The starting design is a nanobody modelled with all three CDR loops against a DUF4174 domain-containing protein from Cytophagales.

Target sequence: MEIPAPPLLDQYQWKNRLLLLYAPDEEDESYRNQSRELQKQERGLQQRDLLTFHIFGDKIVLPDGKILGQTDARDLRQHYVIPPKETAILLIGKDGGEKLRSRDLLTTERLFQTIDAMPMRRQEMREQE

Starting nanobody: QVQLVESGGGLVQTGDSLRLSCAASGRPLSNYFLGWFRQAPGKERELVAAIGRSGEETYYADFAKGRFTISRDNAKNMLYLRMSSLKPEDTAVYYCAALFLYIYLRYAENYSYWGQGTQVTVSS

Predicted starting complex, target first:
């Protein structure tokens, strides 16, 4: 049974896929490497309606840059059962369900292959042709 | 992809105000975090201010706080920097820059798109 999306993420359901980037802080090397890798794939992320959330121990940075505080960061980490010091990457589908979880660097190739295999994404690609 | 063109620089006197503009083409600026950087002769490029996609979250370097205001108009595809109480040490080439994903906003190497720069010179 999939964990229901928290209220914070409800506004994105059926609009966007979400990539939740967890790290202890902004200086974490794995997080920075992951972010730079994703930065190179601007068009691919946009084509898949993918937005990023940056979840640290003391804050969340929303896709538009708005910052939420430590309580929201803790709640989101607890909701998805992420250990406090863990760097992790979660993919949330447009239906709000968790589709992929990794503690290691997620290559954009693997990310896009995972998304492109989903039934809703396959339908989108057929309709966009 | 995104093309950025700064304007509004020039020669001004200490204490003057100046408004820099950055016009974008190719893609909507609403997709990007935006920043103003400056570079004085012999110095490294440094962040002046950065702004989130909606225009609500802003970040300022210490030297800019209280004197400079970053803003954006996504409908017009424009970024602005209003500078007041200018000092000779503000003399520099000012650049606008765009960043697709949130990363540490003050590091110039994280920005993917840059303008050509506009010279601001503040005389004594």
């Amino acid at each position: 049974m999939e964990i229901p999306a928290p209220p914070l993420l409800d506004q994105y359901q059926w609009k966007n896929r979400l990539l939740l980037l967890y790290a202890p802080d902004e200086e974490d090397e794995s997080y920075r490497n992951q972010s730079r890798e994703l930065q190179k794939q601007e068009r691919g992320l946009q084509q898949r309606d993918l937005l990023t959330f940056h979840i640290f121990g003391d804050k969340i940075v929303l896709p538009d840059g708005k910052i939420l505080g430590q309580t929201d960061a803790r709640d989101l980490r607890q909701h998805y059962v992420i250990p406090p010091k863990e760097t992790a990457i979660l993919l949330i589908g447009k239906d709000g369900g968790e589709k992929l979880r990794s503690r290691d660097l997620l290559t954009t190739e693997r990310l896009f292959q995972t998304i492109d295999a989903m039934p809703m994404r396959r339908q989108e690609m057929r309709e966009q042709e | 992809q995104v093309q950025l063109v700064e304007s509004g620089g020039g020669l001004v006197q200490t204490g003057d105000s100046l408004r820099l503009s950055c016009a974008a083409s190719g893609r909507p600026l609403s997709n990007y975090f935006l920043g103003w950087f400056r570079q004085a002769p012999g110095k490294e490029r440094e962040l002046v201010a950065a702004i989130g996609r909606s225009g609500e979250e802003t970040y300022y370097a210490d030297f800019a706080k209280g004197r400079f205001t970053i803003s954006r108009d996504n409908a017009k595809n424009m970024l602005y920097l209003r500078m007041s109480s200018l000092k000779p040490e503000d003399t520099a080439v000012y650049y606008c820059a765009a960043l697709f994903l949130y990363i540490y906003l003050r590091y110039a190497e994280n920005y993917s798109y840059w303008g050509q720069g506009t010279q601001v010179t503040v005389s004594s």

Every structure and effect on binding described here is computed, not measured. Numbering is sequential along each chain, with no antibody scheme, and residues belong to the binder unless assigned to the target.

CDR3 lies along a target helix, with F100 against target E42, L45 and Q46, while Y102 reaches target H54, F56 and V61 on nearby strands. R27 and Y32 in CDR1 join Y113 in CDR3 around target E42. CDR2 meets the stretch from target P63 to K66. Each mutant is built on and compared with the running best, initially this design.

What does Y32M/G52R do to binding?

Prediction: Binding is greatly reduced. Y32 hydrogen-bonds to target E42, and G52 in CDR2 grazes target D64, but the mutant cannot be placed reliably. Methionine lacks the hydroxyl and arginine may crowd the glycine site, so either could be responsible.

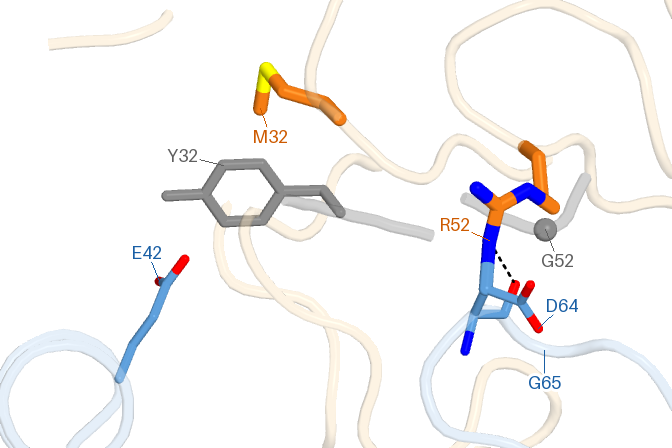
Y32M/G52R near target E42, D64 and G65, with old side chains gray, new ones orange and target residues blue. These views use one predicted model apiece and draw its polar contacts as dashes; the text counts only contacts that most of the models share.

How does R27N/Y32D fare?

Prediction: It is expected to be a much weaker binder. R27 normally forms a salt bridge with target E42 and a hydrogen bond with target Q46. No dependable binding arrangement emerges for the mutant, perhaps because it removes a positive charge and adds a negative one beside that glutamate.

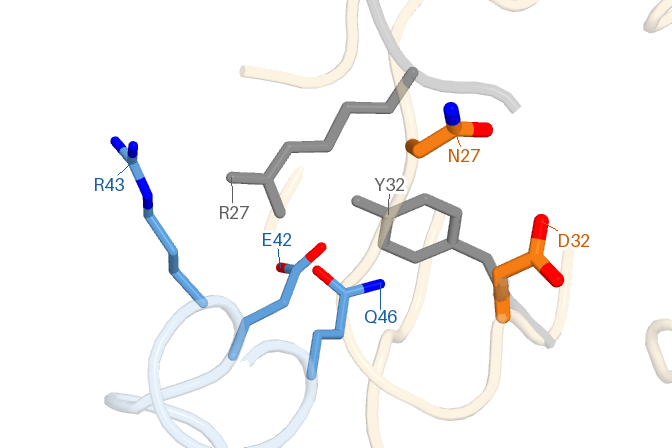
R27N/Y32D overlaid on the earlier design's pose, with target E42, R43 and Q46.

What follows from L101V/Y104G in CDR3?

Prediction: Binding is improved, and this mutant becomes the running best. Valine gives up target L45 and T52 but keeps target L38 and Q39, including the backbone hydrogen bond to the latter. Glycine loses Y104's hydrogen bond to target E27 and most of its contact with target E26, while Y107 gains a bond to target E27. Smaller side chains may let the loop settle better, though neither change is isolated.

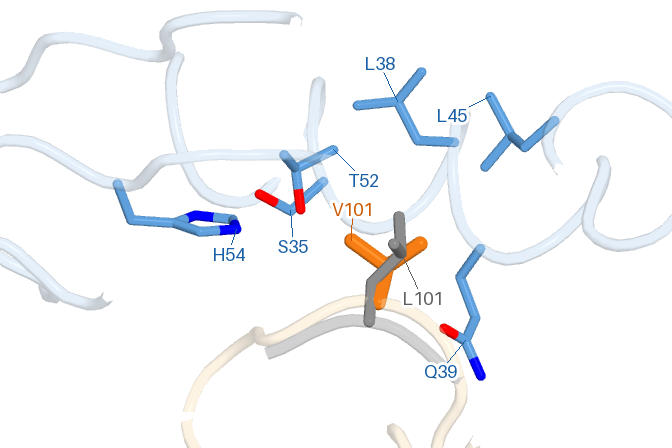
L101V among target L38, Q39, L45 and T52.

What is the effect of F100L/Y113E?

Prediction: The effect is strongly negative. F100 rests on the target helix and Y113 hydrogen-bonds to target E42, whereas the mutant's placement is uncertain. Loss of the phenyl ring and repulsion between glutamates are both plausible causes.

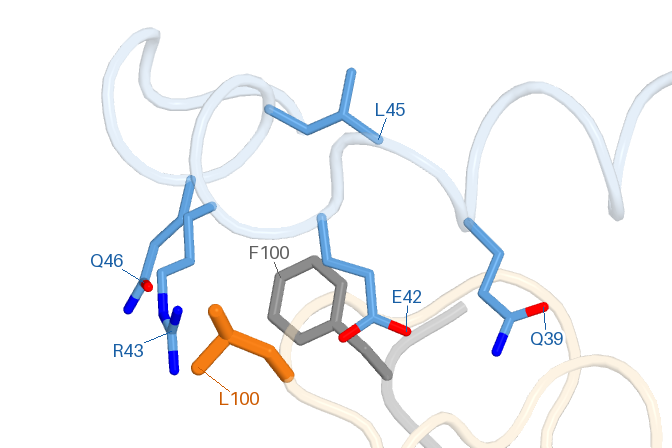
F100L with target Q39, E42, L45 and Q46.

How does R53L/E57V in CDR2 affect binding?

Prediction: It is expected to weaken binding greatly. Leucine retains the backbone hydrogen bond with target D64 but loses arginine's bond to the backbone of target P63. Valine loses E57's contacts with target G65, K66 and I67, suggesting that longer, polar side chains suit this edge.

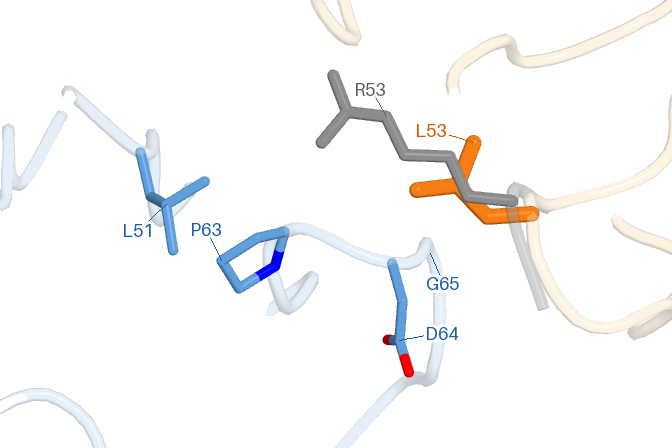
R53L beside target P63, D64 and G65.

What happens with S54H/F100V?

Prediction: The pair is highly deleterious. Position 54 in CDR2 only brushes target D64 with either side chain. V100 keeps the backbone hydrogen bond to target Q39 but no longer reaches target L45 and Q46, the likelier cause. F33 and E57 also lose contacts.

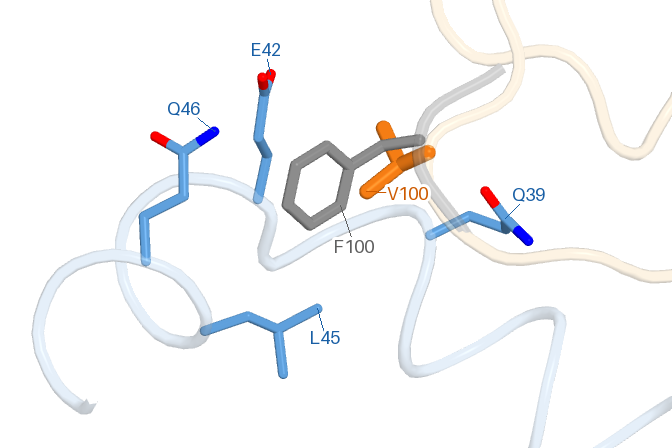
F100V with target Q39, E42, L45 and Q46.

How does Y102H/N110K compare with the running best?

Prediction: It is expected to be a far weaker binder. Y102 hydrogen-bonds to target E26 and lies against target H54, F56 and V61, while N110 in CDR3 skims target R36 and Q39. The mutant has no trustworthy placement. Histidine may cover the strand patch poorly, or lysine may be repelled by target R36.

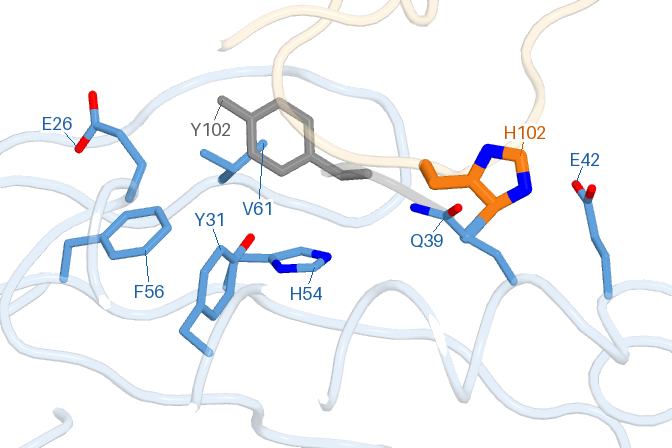
Y102H with target E26, H54, F56 and V61.

What does Y32L/S54T do?

Prediction: Binding is sharply reduced. Leucine loses tyrosine's hydrogen bond and packing with target E42, although threonine settles against target D64. R27, R53 and L99 lose contacts too, so the tyrosine may help seat the wider interface.

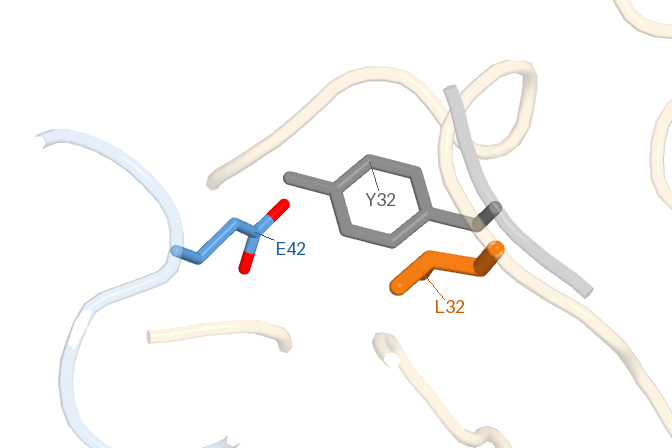
Y32L with target E42.

How does F100L/N110V fare?

Prediction: The effect is strongly negative. Leucine still meets target E42 but misses target L45 and Q46, while position 110 remains marginal. A new salt bridge from E109 to target R32 apparently cannot make up for the ring.

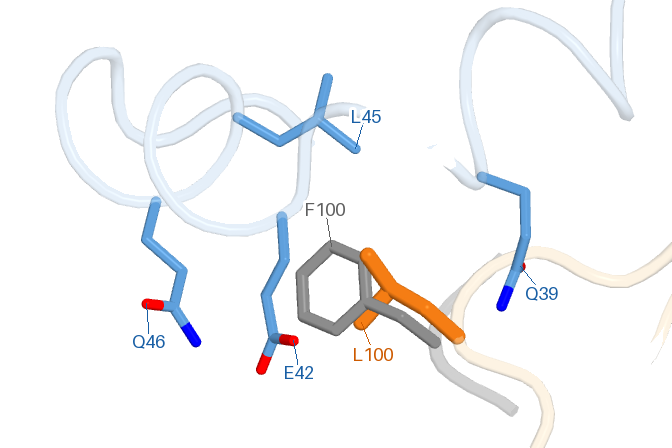
F100L beside target Q39, E42, L45 and Q46.

What comes of I103D/S112Q in CDR3?

Prediction: Binding is reduced. I103 lies against target R32, S35 and R36; aspartate forms a salt bridge with the first, keeps the second and loses the third. Glutamine at 112 preserves hydrogen bonding to target Q39, now to its backbone. The added charge pair may not repay the lost nonpolar packing.

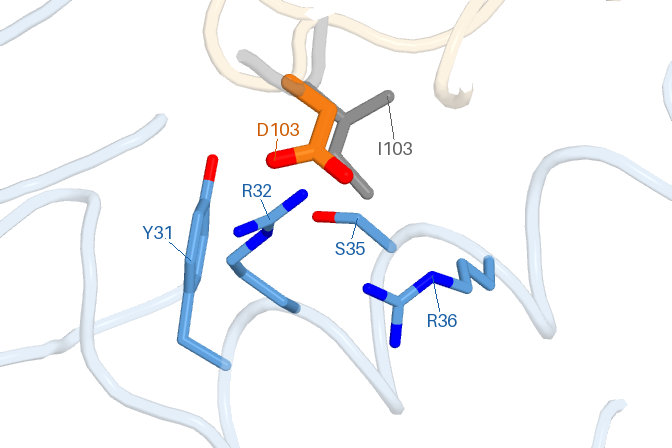
I103D with target R32, S35 and R36.

What is the effect of I103V/Y107F?

Prediction: It is expected to weaken binding. Valine retains target S35 but falls short of target R32 and R36. Phenylalanine, lacking the hydroxyl, loses Y107's hydrogen bond to target E27 and hardly meets target R32. Both conservative changes trim CDR3 contacts, so either may matter.

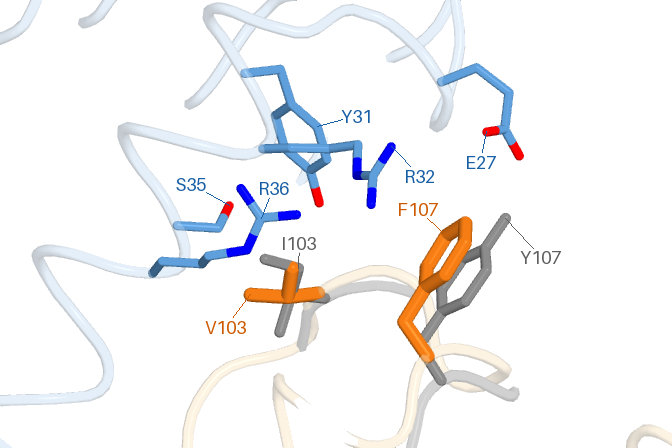
I103V/Y107F with target E27, R32, S35 and R36.

How does G52S/R53K affect binding?

Prediction: The pair is beneficial and is carried into the running best. Serine adds contact with target G65. Lysine loses the hydrogen bond to target P63 but keeps the backbone pairing with target D64, and E57 trades contact with target G65 for a hydrogen bond to the backbone of target I67. CDR2 may fit more snugly, and the bond to target P63 appears dispensable.

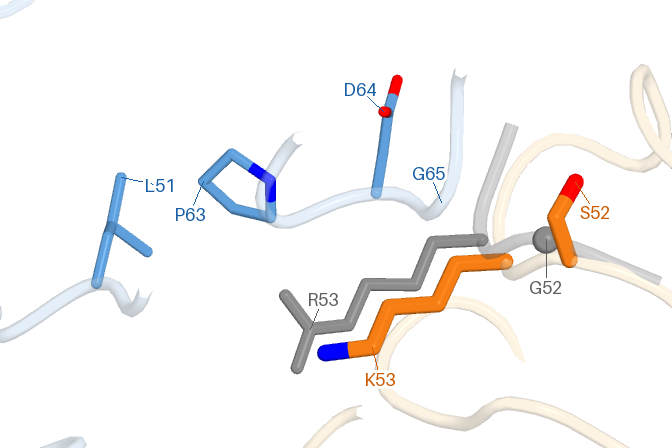
G52S/R53K beside target P63, D64 and G65.

What happens with E56Y/Y102S?

Prediction: Binding is greatly reduced. Position 56 in CDR2 loses only a glancing contact with target K66. S102 makes a backbone hydrogen bond to target H54 but gives up tyrosine's bond to target E26 and its packing over the strands, probably the greater cost. R27 and E57 also lose hydrogen bonds.

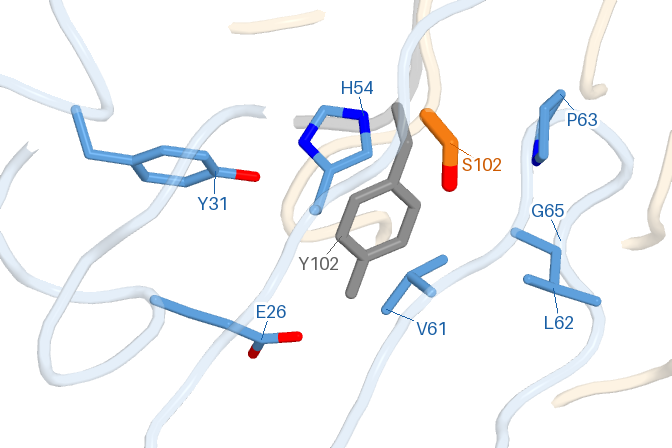
Y102S with target E26, H54 and V61.

How does Y32Q/E56W compare with the running best?

Prediction: It is expected to be a weaker binder. Glutamine preserves the hydrogen bond to target E42 without the ring's packing, and tryptophan finds no lasting partner. Hydrogen bonding alone may not replace tyrosine here.

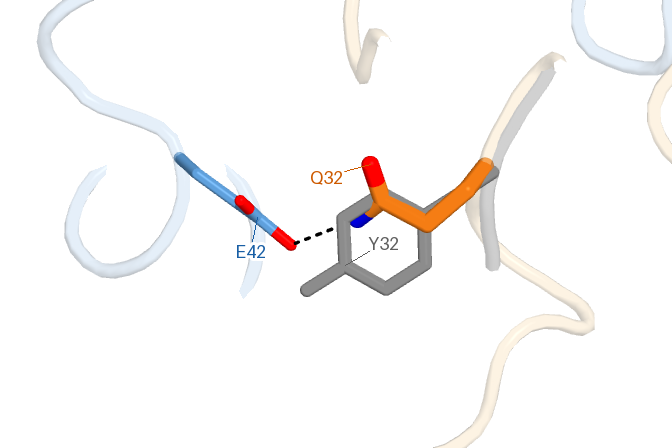
Y32Q with target E42.

What does F100L/R106P do?

Prediction: The pair is strongly deleterious. Leucine again loses target L45 and Q46, and E57 loses its bond to target I67. Position 106 has no stable target contact before or after, although proline could alter the shape of CDR3.

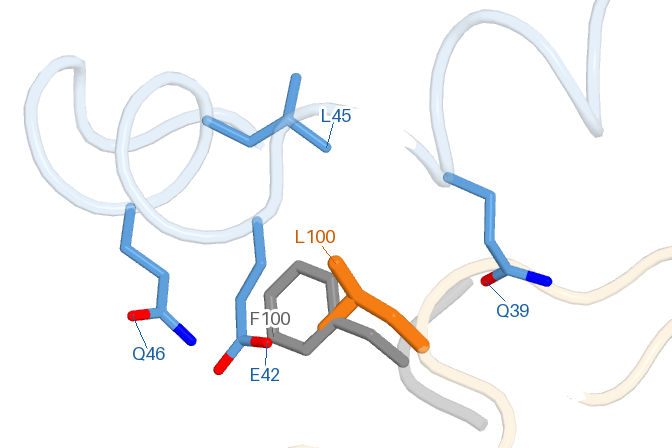
F100L among target Q39, E42, L45 and Q46.

What follows from E56S/Y107R?

Prediction: The effect is positive, making this the running best. Arginine replaces tyrosine's hydrogen bond to target E27 with a salt bridge and still lies against target R32, despite their like charges. Position 56 stays at the fringe near target K66, and Y59 loses contact with target I67. The salt bridge is a plausible source of the gain, but the changes are not separated.

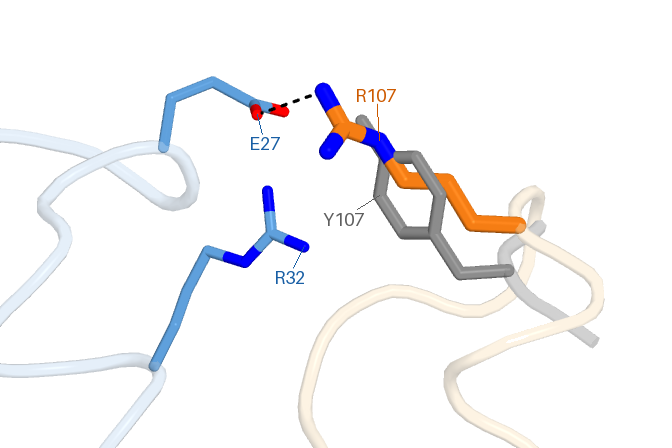
Y107R with target E27 and R32.

How does Y32D/Y113R fare?

Prediction: Binding is reduced. Both tyrosines hydrogen-bond to target E42. In their place, R113 forms a salt bridge with it, while D32 brings a negative charge close. R27 also loses its bond to target Q46. Repulsion and lost packing may outweigh the new attraction.

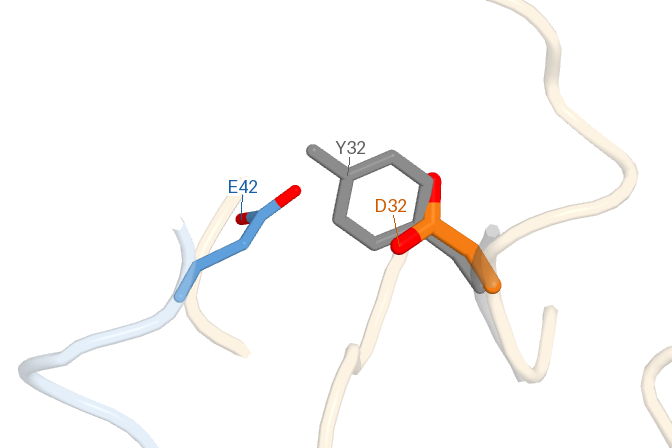
Y32D with target E42.

What is the effect of I103R/E109D?

Prediction: The pair is about neutral, and the running best stands. Isoleucine rests against target R32 and S35. Arginine adds a hydrogen bond to target S35 and contact with target R36, but sits near the positive charges of target R32 and R36. The shorter D109 loses the salt bridge to target R32, and Y102 loses a backbone bond to target Y31. Gains and losses may cancel.

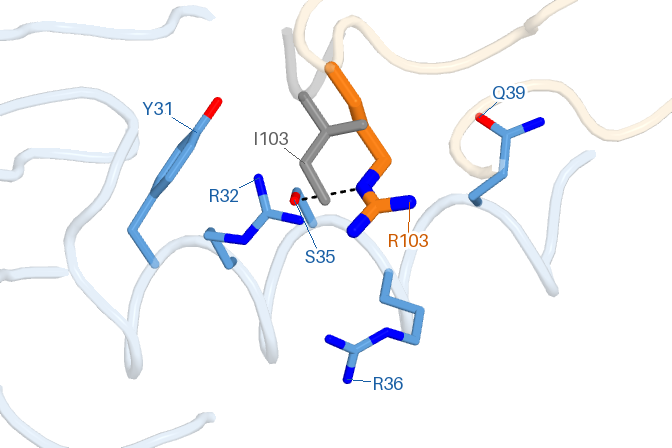
I103R with target Y31, R32, S35 and R36.

The best design overall carries G52S/R53K/E56S/L101V/Y104G/Y107R and is expected to be a much stronger binder than the start.

Final nanobody: QVQLVESGGGLVQTGDSLRLSCAASGRPLSNYFLGWFRQAPGKERELVAAISKSGSETYYADFAKGRFTISRDNAKNMLYLRMSSLKPEDTAVYYCAALFVYIGLRRAENYSYWGQGTQVTVSS

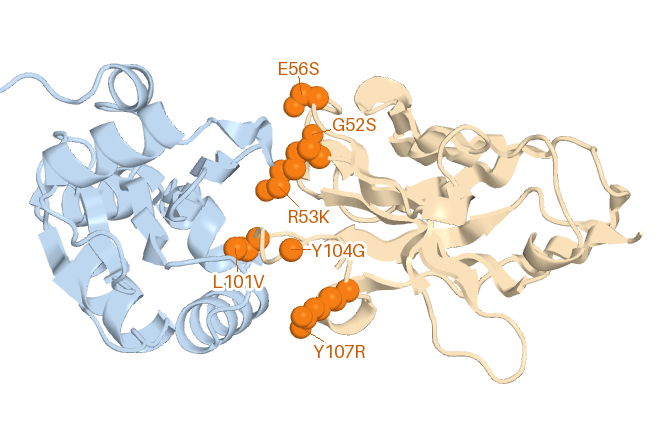
The final complex, with the target pale blue, the binder pale orange and side chains that differ from the start as orange spheres.

Because the changes all come in pairs, preferences at single positions are inferences. The predictions most clearly favor keeping the aromatic anchors of CDR3: F100 against target E42, L45 and Q46, and Y102 across target H54, F56 and V61, with a hydrogen bond to target E26. Around target E42, they favor a positive charge and hydrogen-bonding rings, supplied by R27, Y32 and Y113.

Elsewhere in CDR3, they favor compact V101 together with G104, a side chain with isoleucine's reach at 103, and arginine at 107 facing target E27, while E109 pairs with target R32. In CDR2, small S52 and long, polar K53 and E57 suit the stretch from target D64 to I67.

The predictions argue against smaller side chains at 100 or 102, replacing Y32, and placing acidic residues beside target E42. Large aromatics at 56 gain no steady contact, and a new salt bridge is no assurance of better predicted binding when it comes at the cost of packing.